Mutating a minibinder against 4-hydroxybenzoyl CoA thioesterase

The target is a 4-hydroxybenzoyl CoA thioesterase from Pseudomonadota: MHKLYEVRIAWGDCDPAGIVFYPNYFAWFNAATDTLFARAGLSLEEAMARHGILGWPMVDAHASFRMSSRFGEILRIESHLHAFRHSSFEVHHRACKADGTLAVEARDIRVWAAGEAGRLRGQRVPDEVRELFVRGRDEGSKQA

The starting design is a 63-residue minibinder: MADYASLSFGGRAHVEAERRDGTVTIRVRMFYDDDNPSDDDDQFGRLFAALEEFYREVDLVRF

Modelled complex:
Amino acid sequence: MHKLYEVRIAWGDCDPAGIVFYPNYFAWFNAATDTLFARAGLSLEEAMARHGILGWPMVDAHASFRMSSRFGEILRIESHLHAFRHSSFEVHHRACKADGTLAVEARDIRVWAAGEAGRLRGQRVPDEVRELFVRGRDEGSKQA
Amino acid sequence: MADYASLSFGGRAHVEAERRDGTVTIRVRMFYDDDNPSDDDDQFGRLFAALEEFYREVDLVRF
């Protein structure tokens, strides 16, 4: 279903107390989403080339921070596609410590965005893209 | 001490946070209309900037 996106927390990811600077979680969820799609057979680069989008920018995010994480720790982020809407989609994330403890739980909404630089517009997510995440479909659809 | 905070950034982004029972919940939203979205080309950059400013202005969410 999804790829584990792994982060080793570097000094530069943290505030002066050595605790993750929380906006970085949203950057990691962004990277985790790209990984999820790539593993399903549609990298962002491929989506841009095949479907003419400029990206899938995040427009809404909701995160619950249950525990801090510190320099030197490893976070394992599991992500899955929760739902497609007309021109948007929702991804859910669970960031767990190495011992399995849930540190952060999040969901974000992203737009299937086309147009030009400086002027993005949402477009309907193509059926072909929706089919990548249908139960029972192989992740290697781009290979066929 | 404070259990809730929110800030709006130029009418384009809204960040709010709540602390309850040792958990901090943060929500960030950019204004977006599915029927007629008029976003610029750096939506994530604007979202990240809003989160960064919220971090600097609001002590509630340090953890």

The site centers on an exposed target strand running from Val59 to Phe65. The binder lays its third strand alongside, with residues 24, 26, 28 and 30 making backbone hydrogen bonds, while its helix and tail cover the target's Phe21, Tyr22, Pro23 and Phe26. All structures and outcomes here are computer predictions, not measurements. Each step mutates the current lead, the best design so far, and is compared with it.

The first step combines Ile26Asp, Val28Ala and Tyr55Phe. Ile26 rests on target Tyr22 and Phe65, Val28 on target Ala61, and Tyr55 on target Phe21 and Tyr22. Predicted affinity declines steeply, and the variant cannot be placed reliably on the target. Burying an aspartate among aromatic rings is a likely cost, since a charge gives up water there for little return, but the three effects cannot be separated.

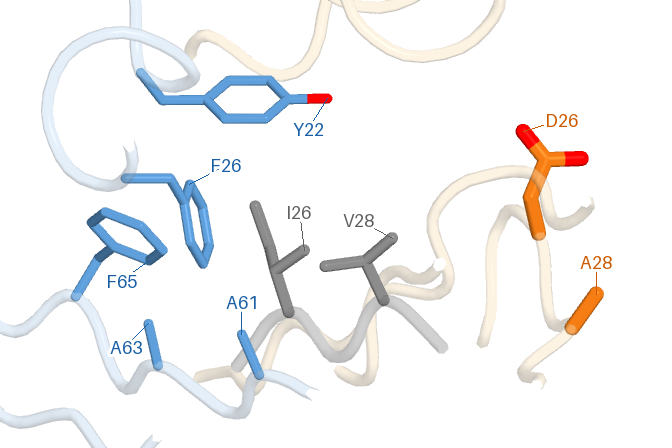
Ile26Asp and Val28Ala on the earlier pose near target Tyr22, Ala61 and Phe65, with old side chains gray, new ones orange and target residues blue. Throughout, dashed lines are the polar contacts of just the one model drawn; only those that persist from model to model count as bonds in the text.

Next comes Arg27His alone. This strand arginine forms a salt bridge with target Asp60 and leans on target His62. The modelled hold on the target tightens, and the variant becomes the current lead. His27 hydrogen bonds to Asp60 and still lies against His62. A shorter, less flexible side chain may serve both neighbors while losing less freedom on binding.

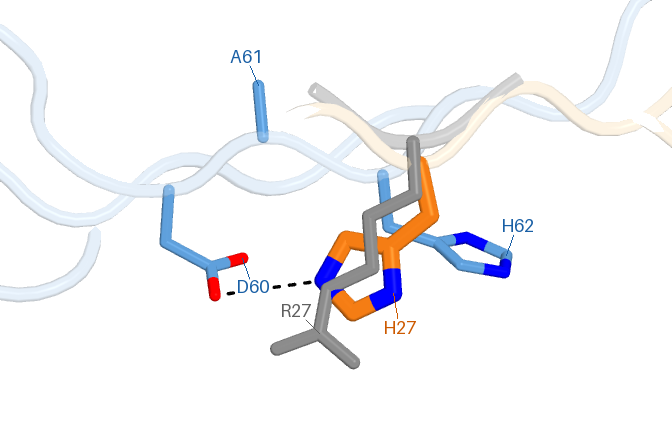
Arg27His beside target Asp60, Ala61 and His62.

The third step makes Asp34Glu, Phe44Met and Leu51Val. Loop residue Asp34 hydrogen bonds to the target's His86, Ser87 and Ser88. In the helix, Phe44 meets target Pro57, Val59, Val111 and Leu120, and Leu51 meets target Tyr22, Pro23 and Phe26. Binding is expected to decrease sharply. Glu34 only grazes Ser87, and neither Met44 nor Val51 keeps a lasting contact. Valine may be too short for leucine's job, though any of these losses could matter.

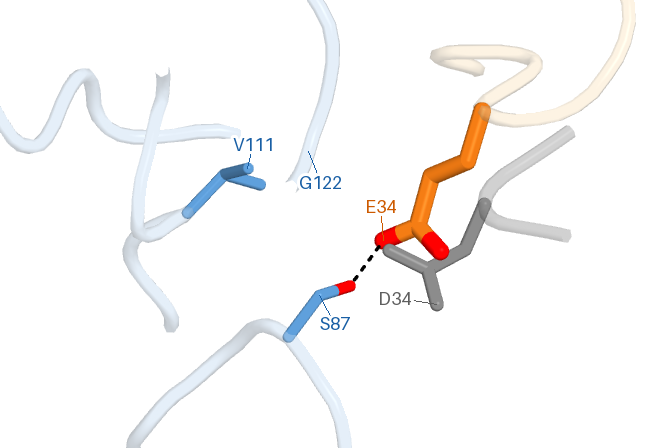
Asp34Glu near target Ser87, Val111 and Gly122, with the old binder laid onto the new pose.

The fourth step tries Ile26Phe, Met30Phe and Phe63Tyr. Ile26 and the terminal Phe63 both touch target Tyr22 and Phe65, while Met30 lies on target Val59. Binding drops heavily in the model, and no trustworthy pose emerges. Each replacement is bulkier, so crowding that disturbs the strand pairing is one possible cause.

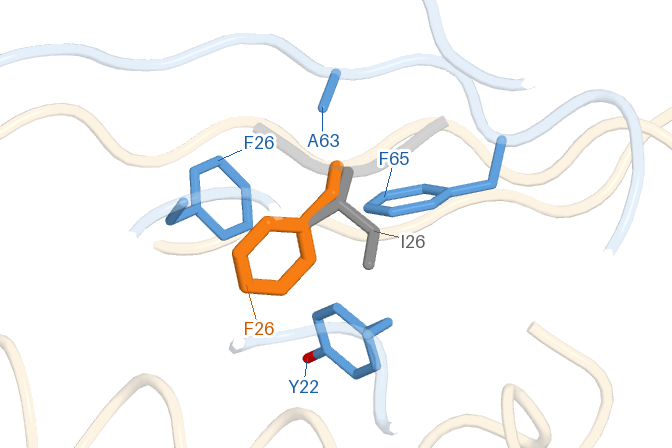
Ile26Phe among target Tyr22, Phe26, Ala63 and Phe65.

Ser38Glu, Asp42Leu and Phe54Ile follow. All three old residues sit at the rim: Ser38 brushes target Leu120 and Arg121, Asp42 target Gly118, and Phe54 target Tyr22. With these introduced, we expect much looser binding. Glu38 and Leu42 make no stable contact, Ile54 still skims Tyr22, and the binder shifts, taking its Thr25 off target His62 and Ser64. The rim contacts alone do not explain so large an effect.

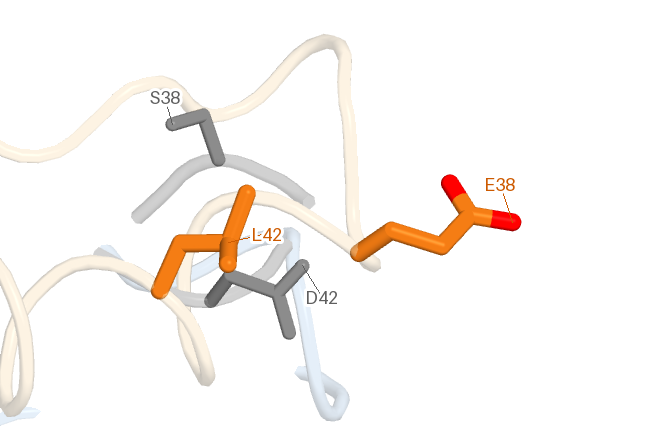
Ser38Glu and Asp42Leu, with the old binder laid onto the new pose and no target residue close enough to draw.

The sixth step brings Asp42His, Phe48Val and Tyr55Phe. Asp42 is just within reach of target Gly118, and Phe48 covers target Phe26, Ala27 and Asn30. Tyr55 sits on target Phe21 and Tyr22 and hydrogen bonds to target Asp15. This variant is predicted to bind worse. His42 and Val48 stand clear of the target, while Phe55 keeps its aromatic neighbors but has no hydroxyl for Asp15. Losing that bond or the coverage at position 48 may be responsible.

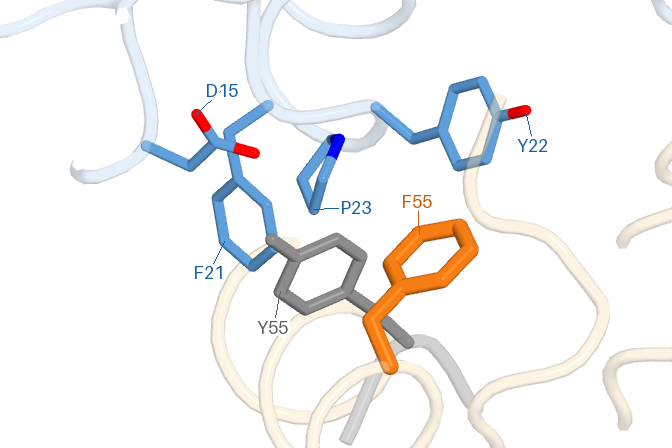
Tyr55Phe with target Asp15, Phe21, Tyr22 and Pro23.

The seventh step combines Thr23Val, Phe31Tyr and Asp41Glu. Thr23 touches target Ser64, Asp41 touches target Arg119, and Phe31 has no regular partner. Predicted affinity declines from the current lead. Val23 moves to target Arg66 and Glu41 to target Gly118, while Tyr31 stays out of contact. The binder's Val28, Arg29 and Phe48 each lose some packing, which suggests that the whole interface sits less snugly.

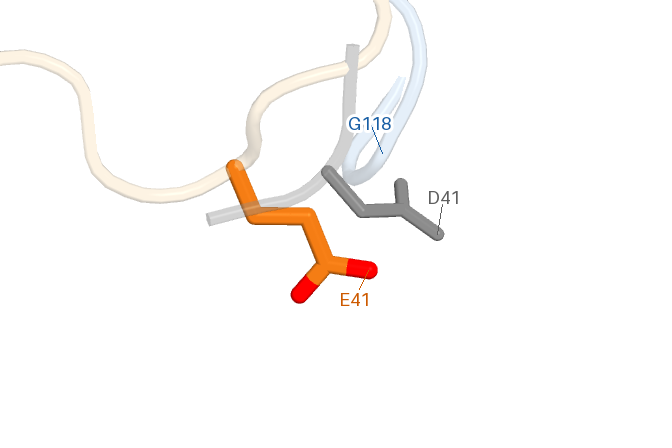
Asp41Glu near target Gly118, with the old binder laid onto the new pose.

Leu51Asp is then tested by itself. Leu51 nestles among target Tyr22, Pro23 and Phe26, and its backbone hydrogen bonds to Tyr22. The computed hold is looser. The binder changes pose, and Asp51 ends up hydrogen bonding to target His86, Ser87 and Ser88, away from the original patch. These polar contacts apparently cannot replace a leucine that shields nonpolar rings from water.

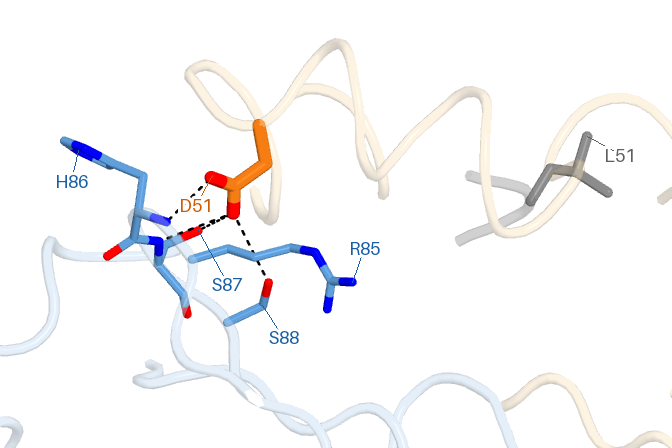
Leu51Asp near target Arg85, His86, Ser87 and Ser88, with the old binder laid onto the new pose.

The ninth step pairs Val24Thr with Phe48Arg. Val24 makes a backbone hydrogen bond with target Phe65, and Phe48 lies over target Phe26, Ala27 and Asn30. Binding is expected to increase, and both mutations enter the current lead. Thr24 keeps the backbone bond, while Arg48 has no settled contact in this structure. The pose shifts, bringing binder Val28 onto target Phe26 and binder Tyr32 onto target Pro57. The gain may come from this reseating, and it shows that position 48 need not be aromatic.

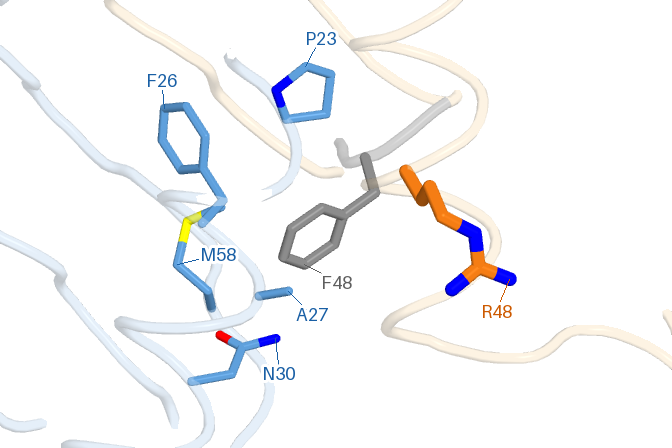
Phe48Arg near target Pro23, Phe26, Ala27, Asn30 and Met58.

Val28Glu and Phe44Tyr come next. Val28 presses on target Phe26 and Met58, and Phe44 now occupies the surface of target Phe26, Ala27 and Asn30. Modelled binding drops a long way. Glu28 keeps its backbone bond to target Ala61 and its touch on Met58 but leaves Phe26, and Tyr44 disengages. Both mutations add polarity to a largely nonpolar region, which is the likely problem.

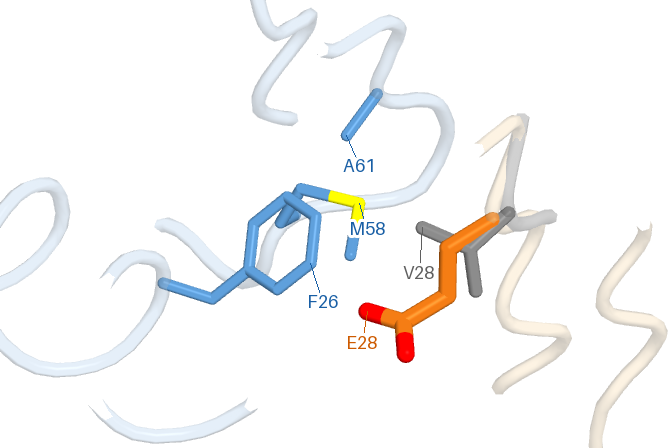
Val28Glu beside target Phe26, Met58 and Ala61.

The eleventh step makes Asp35Thr and Pro37Ser in a binder loop. Asp35 has no consistent target contact, and Pro37 grazes target Gly118. With this pair we expect about the same binding, so the current lead stays. Thr35 now grazes Gly118 and Ser37 does not, an exchange probably too faint to matter.

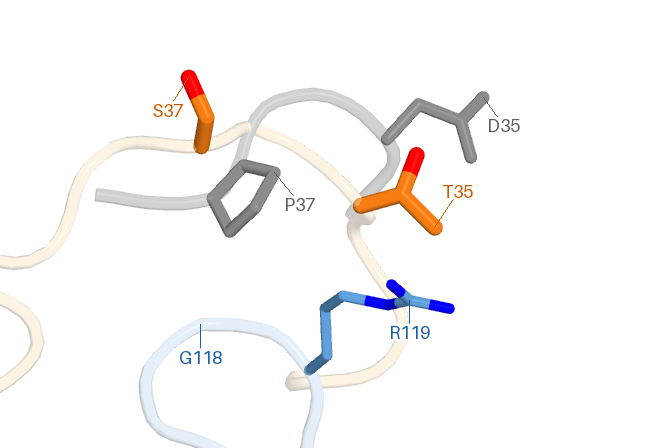
Pro37Ser and Asp35Thr near target Gly118 and Arg119.

The twelfth step introduces Asp39Thr, Asp40Gln and Phe63Val. Neither aspartate, at the start of the helix, holds on to the target, while Phe63 touches target Phe65. The variant is predicted to bind better and takes over as the current lead. Thr39 remains free, Gln40 brushes target Leu44 and Leu54, and Val63 fits against both target Tyr22 and Phe65. A smaller terminal residue may seat better, or removing charges from an acidic stretch may help.

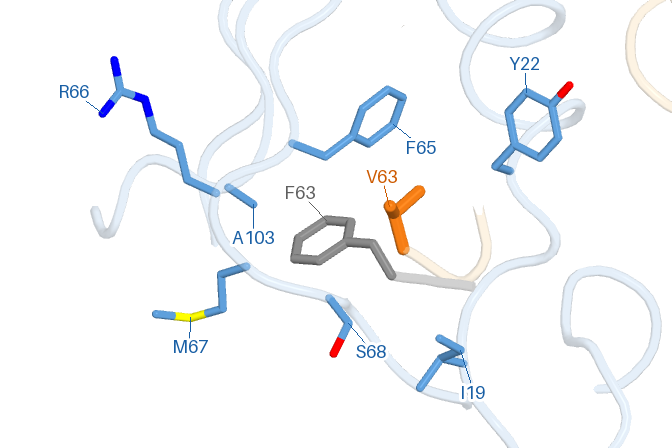
Phe63Val near target Ile19, Tyr22, Phe65 and Ser68.

Asp34Glu, Gln43Phe and Phe44Trp make up the next step. Asp34 by now only skims target Arg119. Gln43 hydrogen bonds to the backbone of target Leu54 and touches target Pro57, while Phe44 covers target Phe26, Ala27 and Asn30. Predicted affinity shows no real departure from the current lead, which is kept. Glu34 makes a backbone hydrogen bond to Arg119, and Trp44 holds Phe26 and Ala27. Phe43 gives up its hydrogen bond but spreads over target Pro57, Val59 and Leu120, so gains and losses may cancel.

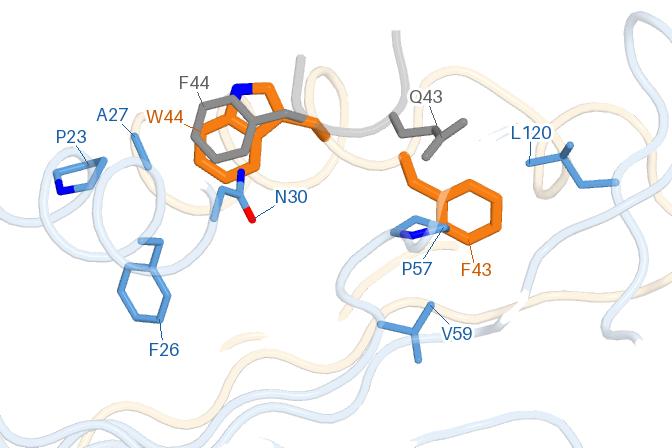
Gln43Phe and Phe44Trp with target Phe26, Ala27, Pro57, Val59 and Leu120.

The fourteenth step makes Leu51Val, Val61Ile and Val63Asn. All three old residues touch target Tyr22, with Leu51 also on target Pro23 and Phe26 and Val63 on target Phe65. The modelled hold becomes far looser. The pose shifts, Val51 again loses contact, and Ile61 scarcely reaches Tyr22. Asn63 leaves Phe65 and hydrogen bonds to Tyr22 and the backbone of target Val20. Disrupting the nonpolar cover around Tyr22 probably outweighs those new bonds.

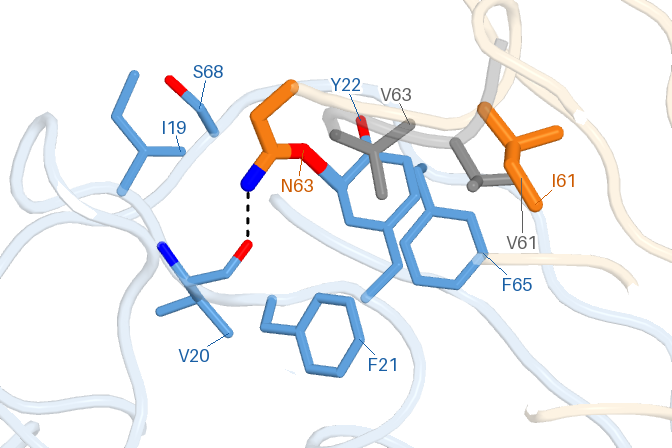
Val63Asn and Val61Ile near target Ile19, Val20, Tyr22, Phe65 and Ser68.

Glu18Val, Phe44Met and Phe54Met follow. Glu18, on the second strand, is outside the interface, Phe44 lies on target Phe26, Ala27 and Asn30, and Phe54 brushes target Tyr22. Binding is expected to increase, making this the current lead. Val18 makes no contact, Met44 only grazes Asn30, and Met54 still brushes Tyr22. These contacts do not account for the gain, though Phe44Met on its own now looks an unlikely cause of the third step's decline.

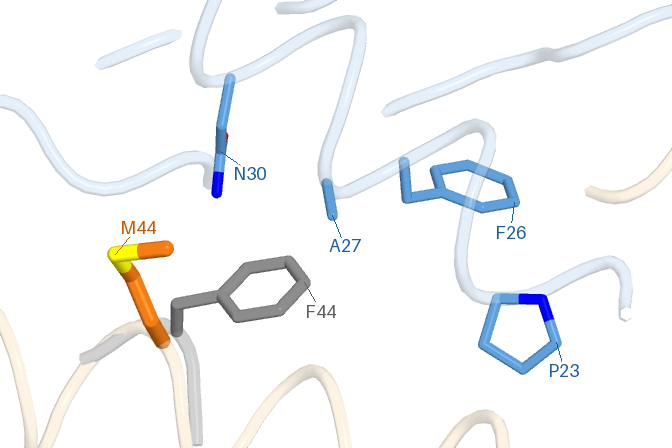
Phe44Met near target Pro23, Phe26, Ala27 and Asn30.

The sixteenth step tries Arg48Glu and Val61Ile. In the current lead, Arg48 stretches across target Phe21 and Pro23 and hydrogen bonds to target Asn24, while Val61 rests on target Tyr22. Computed binding drops steeply. Glu48 merely skims target Ala27, whereas Ile61 stays on Tyr22. Losing arginine's reach and reversing its charge is the more visible explanation, but Val61Ile has now appeared in two poor variants and cannot be cleared.

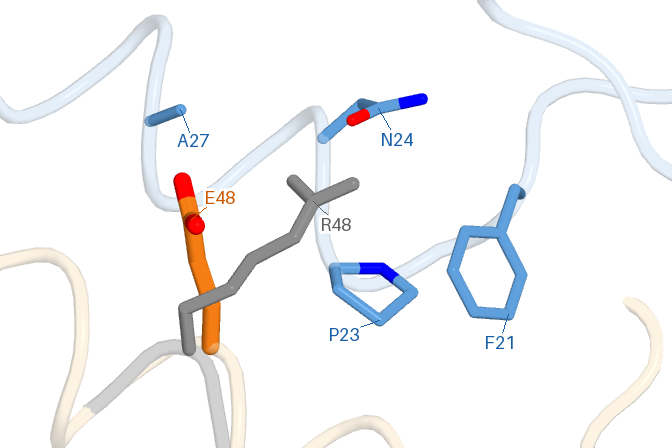
Arg48Glu near target Phe21, Pro23, Asn24 and Ala27.

Ser38Trp and Tyr55Glu come next. Ser38 touches target Leu120, and Tyr55 lies on target Phe21 and Tyr22 while hydrogen bonding to target Asp15. With these introduced, we expect looser binding, and the current lead is unchanged. Trp38 adds target Leu54, Gly55 and Pro57, but binder Tyr32 loses target Pro57 and Val59. Glu55 stays by the rings and loses the bond to Asp15. Tryptophan may be displacing Tyr32, and the acidic Asp15 may repel glutamate.

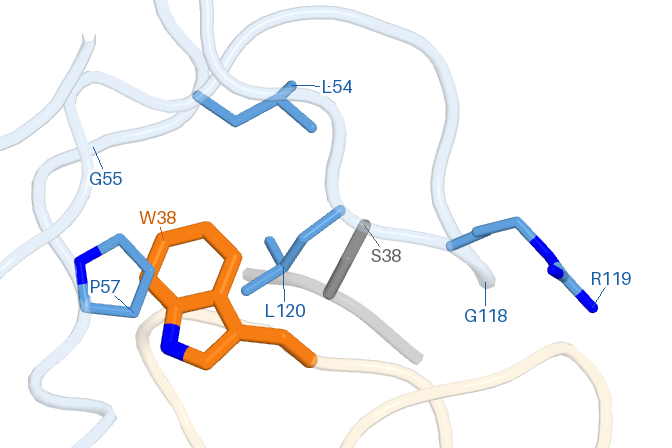
Ser38Trp with target Leu54, Gly55, Pro57 and Leu120.

The best design overall is that of the fifteenth step, carrying Glu18Val, Val24Thr, Arg27His, Asp39Thr, Asp40Gln, Phe44Met, Phe48Arg, Phe54Met and Phe63Val. It has a confidently modelled interface and is predicted to bind far better than the starting design.

Its sequence is: MADYASLSFGGRAHVEAVRRDGTTTIHVRMFYDDDNPSTQDDQMGRLRAALEEMYREVDLVRV

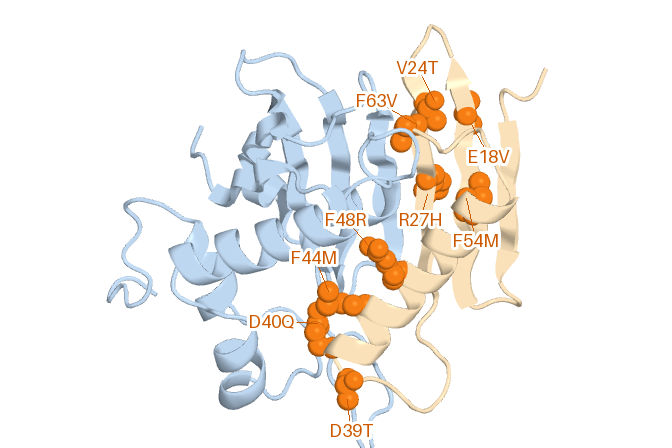
The final complex, with the target pale blue, the binder pale orange and side chains that differ from the start as orange spheres.

For this target, the predictions favor a binder strand paired with target Val59 to Phe65 through the backbone of positions 24, 26, 28 and 30. Compact nonpolar side chains suit binder positions 26 and 28, and histidine does better than arginine at 27, facing target Asp60 and His62. Around target Tyr22, they favor leucine at binder position 51, valines at 61 and 63, and a tyrosine at 55 that can also reach target Asp15. Arginine at 48 suits target Phe21, Pro23 and Asn24, while position 44 can do without a ring.

The predictions argue against acidic residues at binder positions 26, 28, 48, 51 and 55, against shortening Leu51, and against adding bulk at 26 and 30. Only Arg27His and Leu51Asp were tested alone, so the other preferences are less certain. Throughout, new contacts are an unreliable guide to predicted binding, and the favored designs keep the strand paired and the target's aromatic patch covered.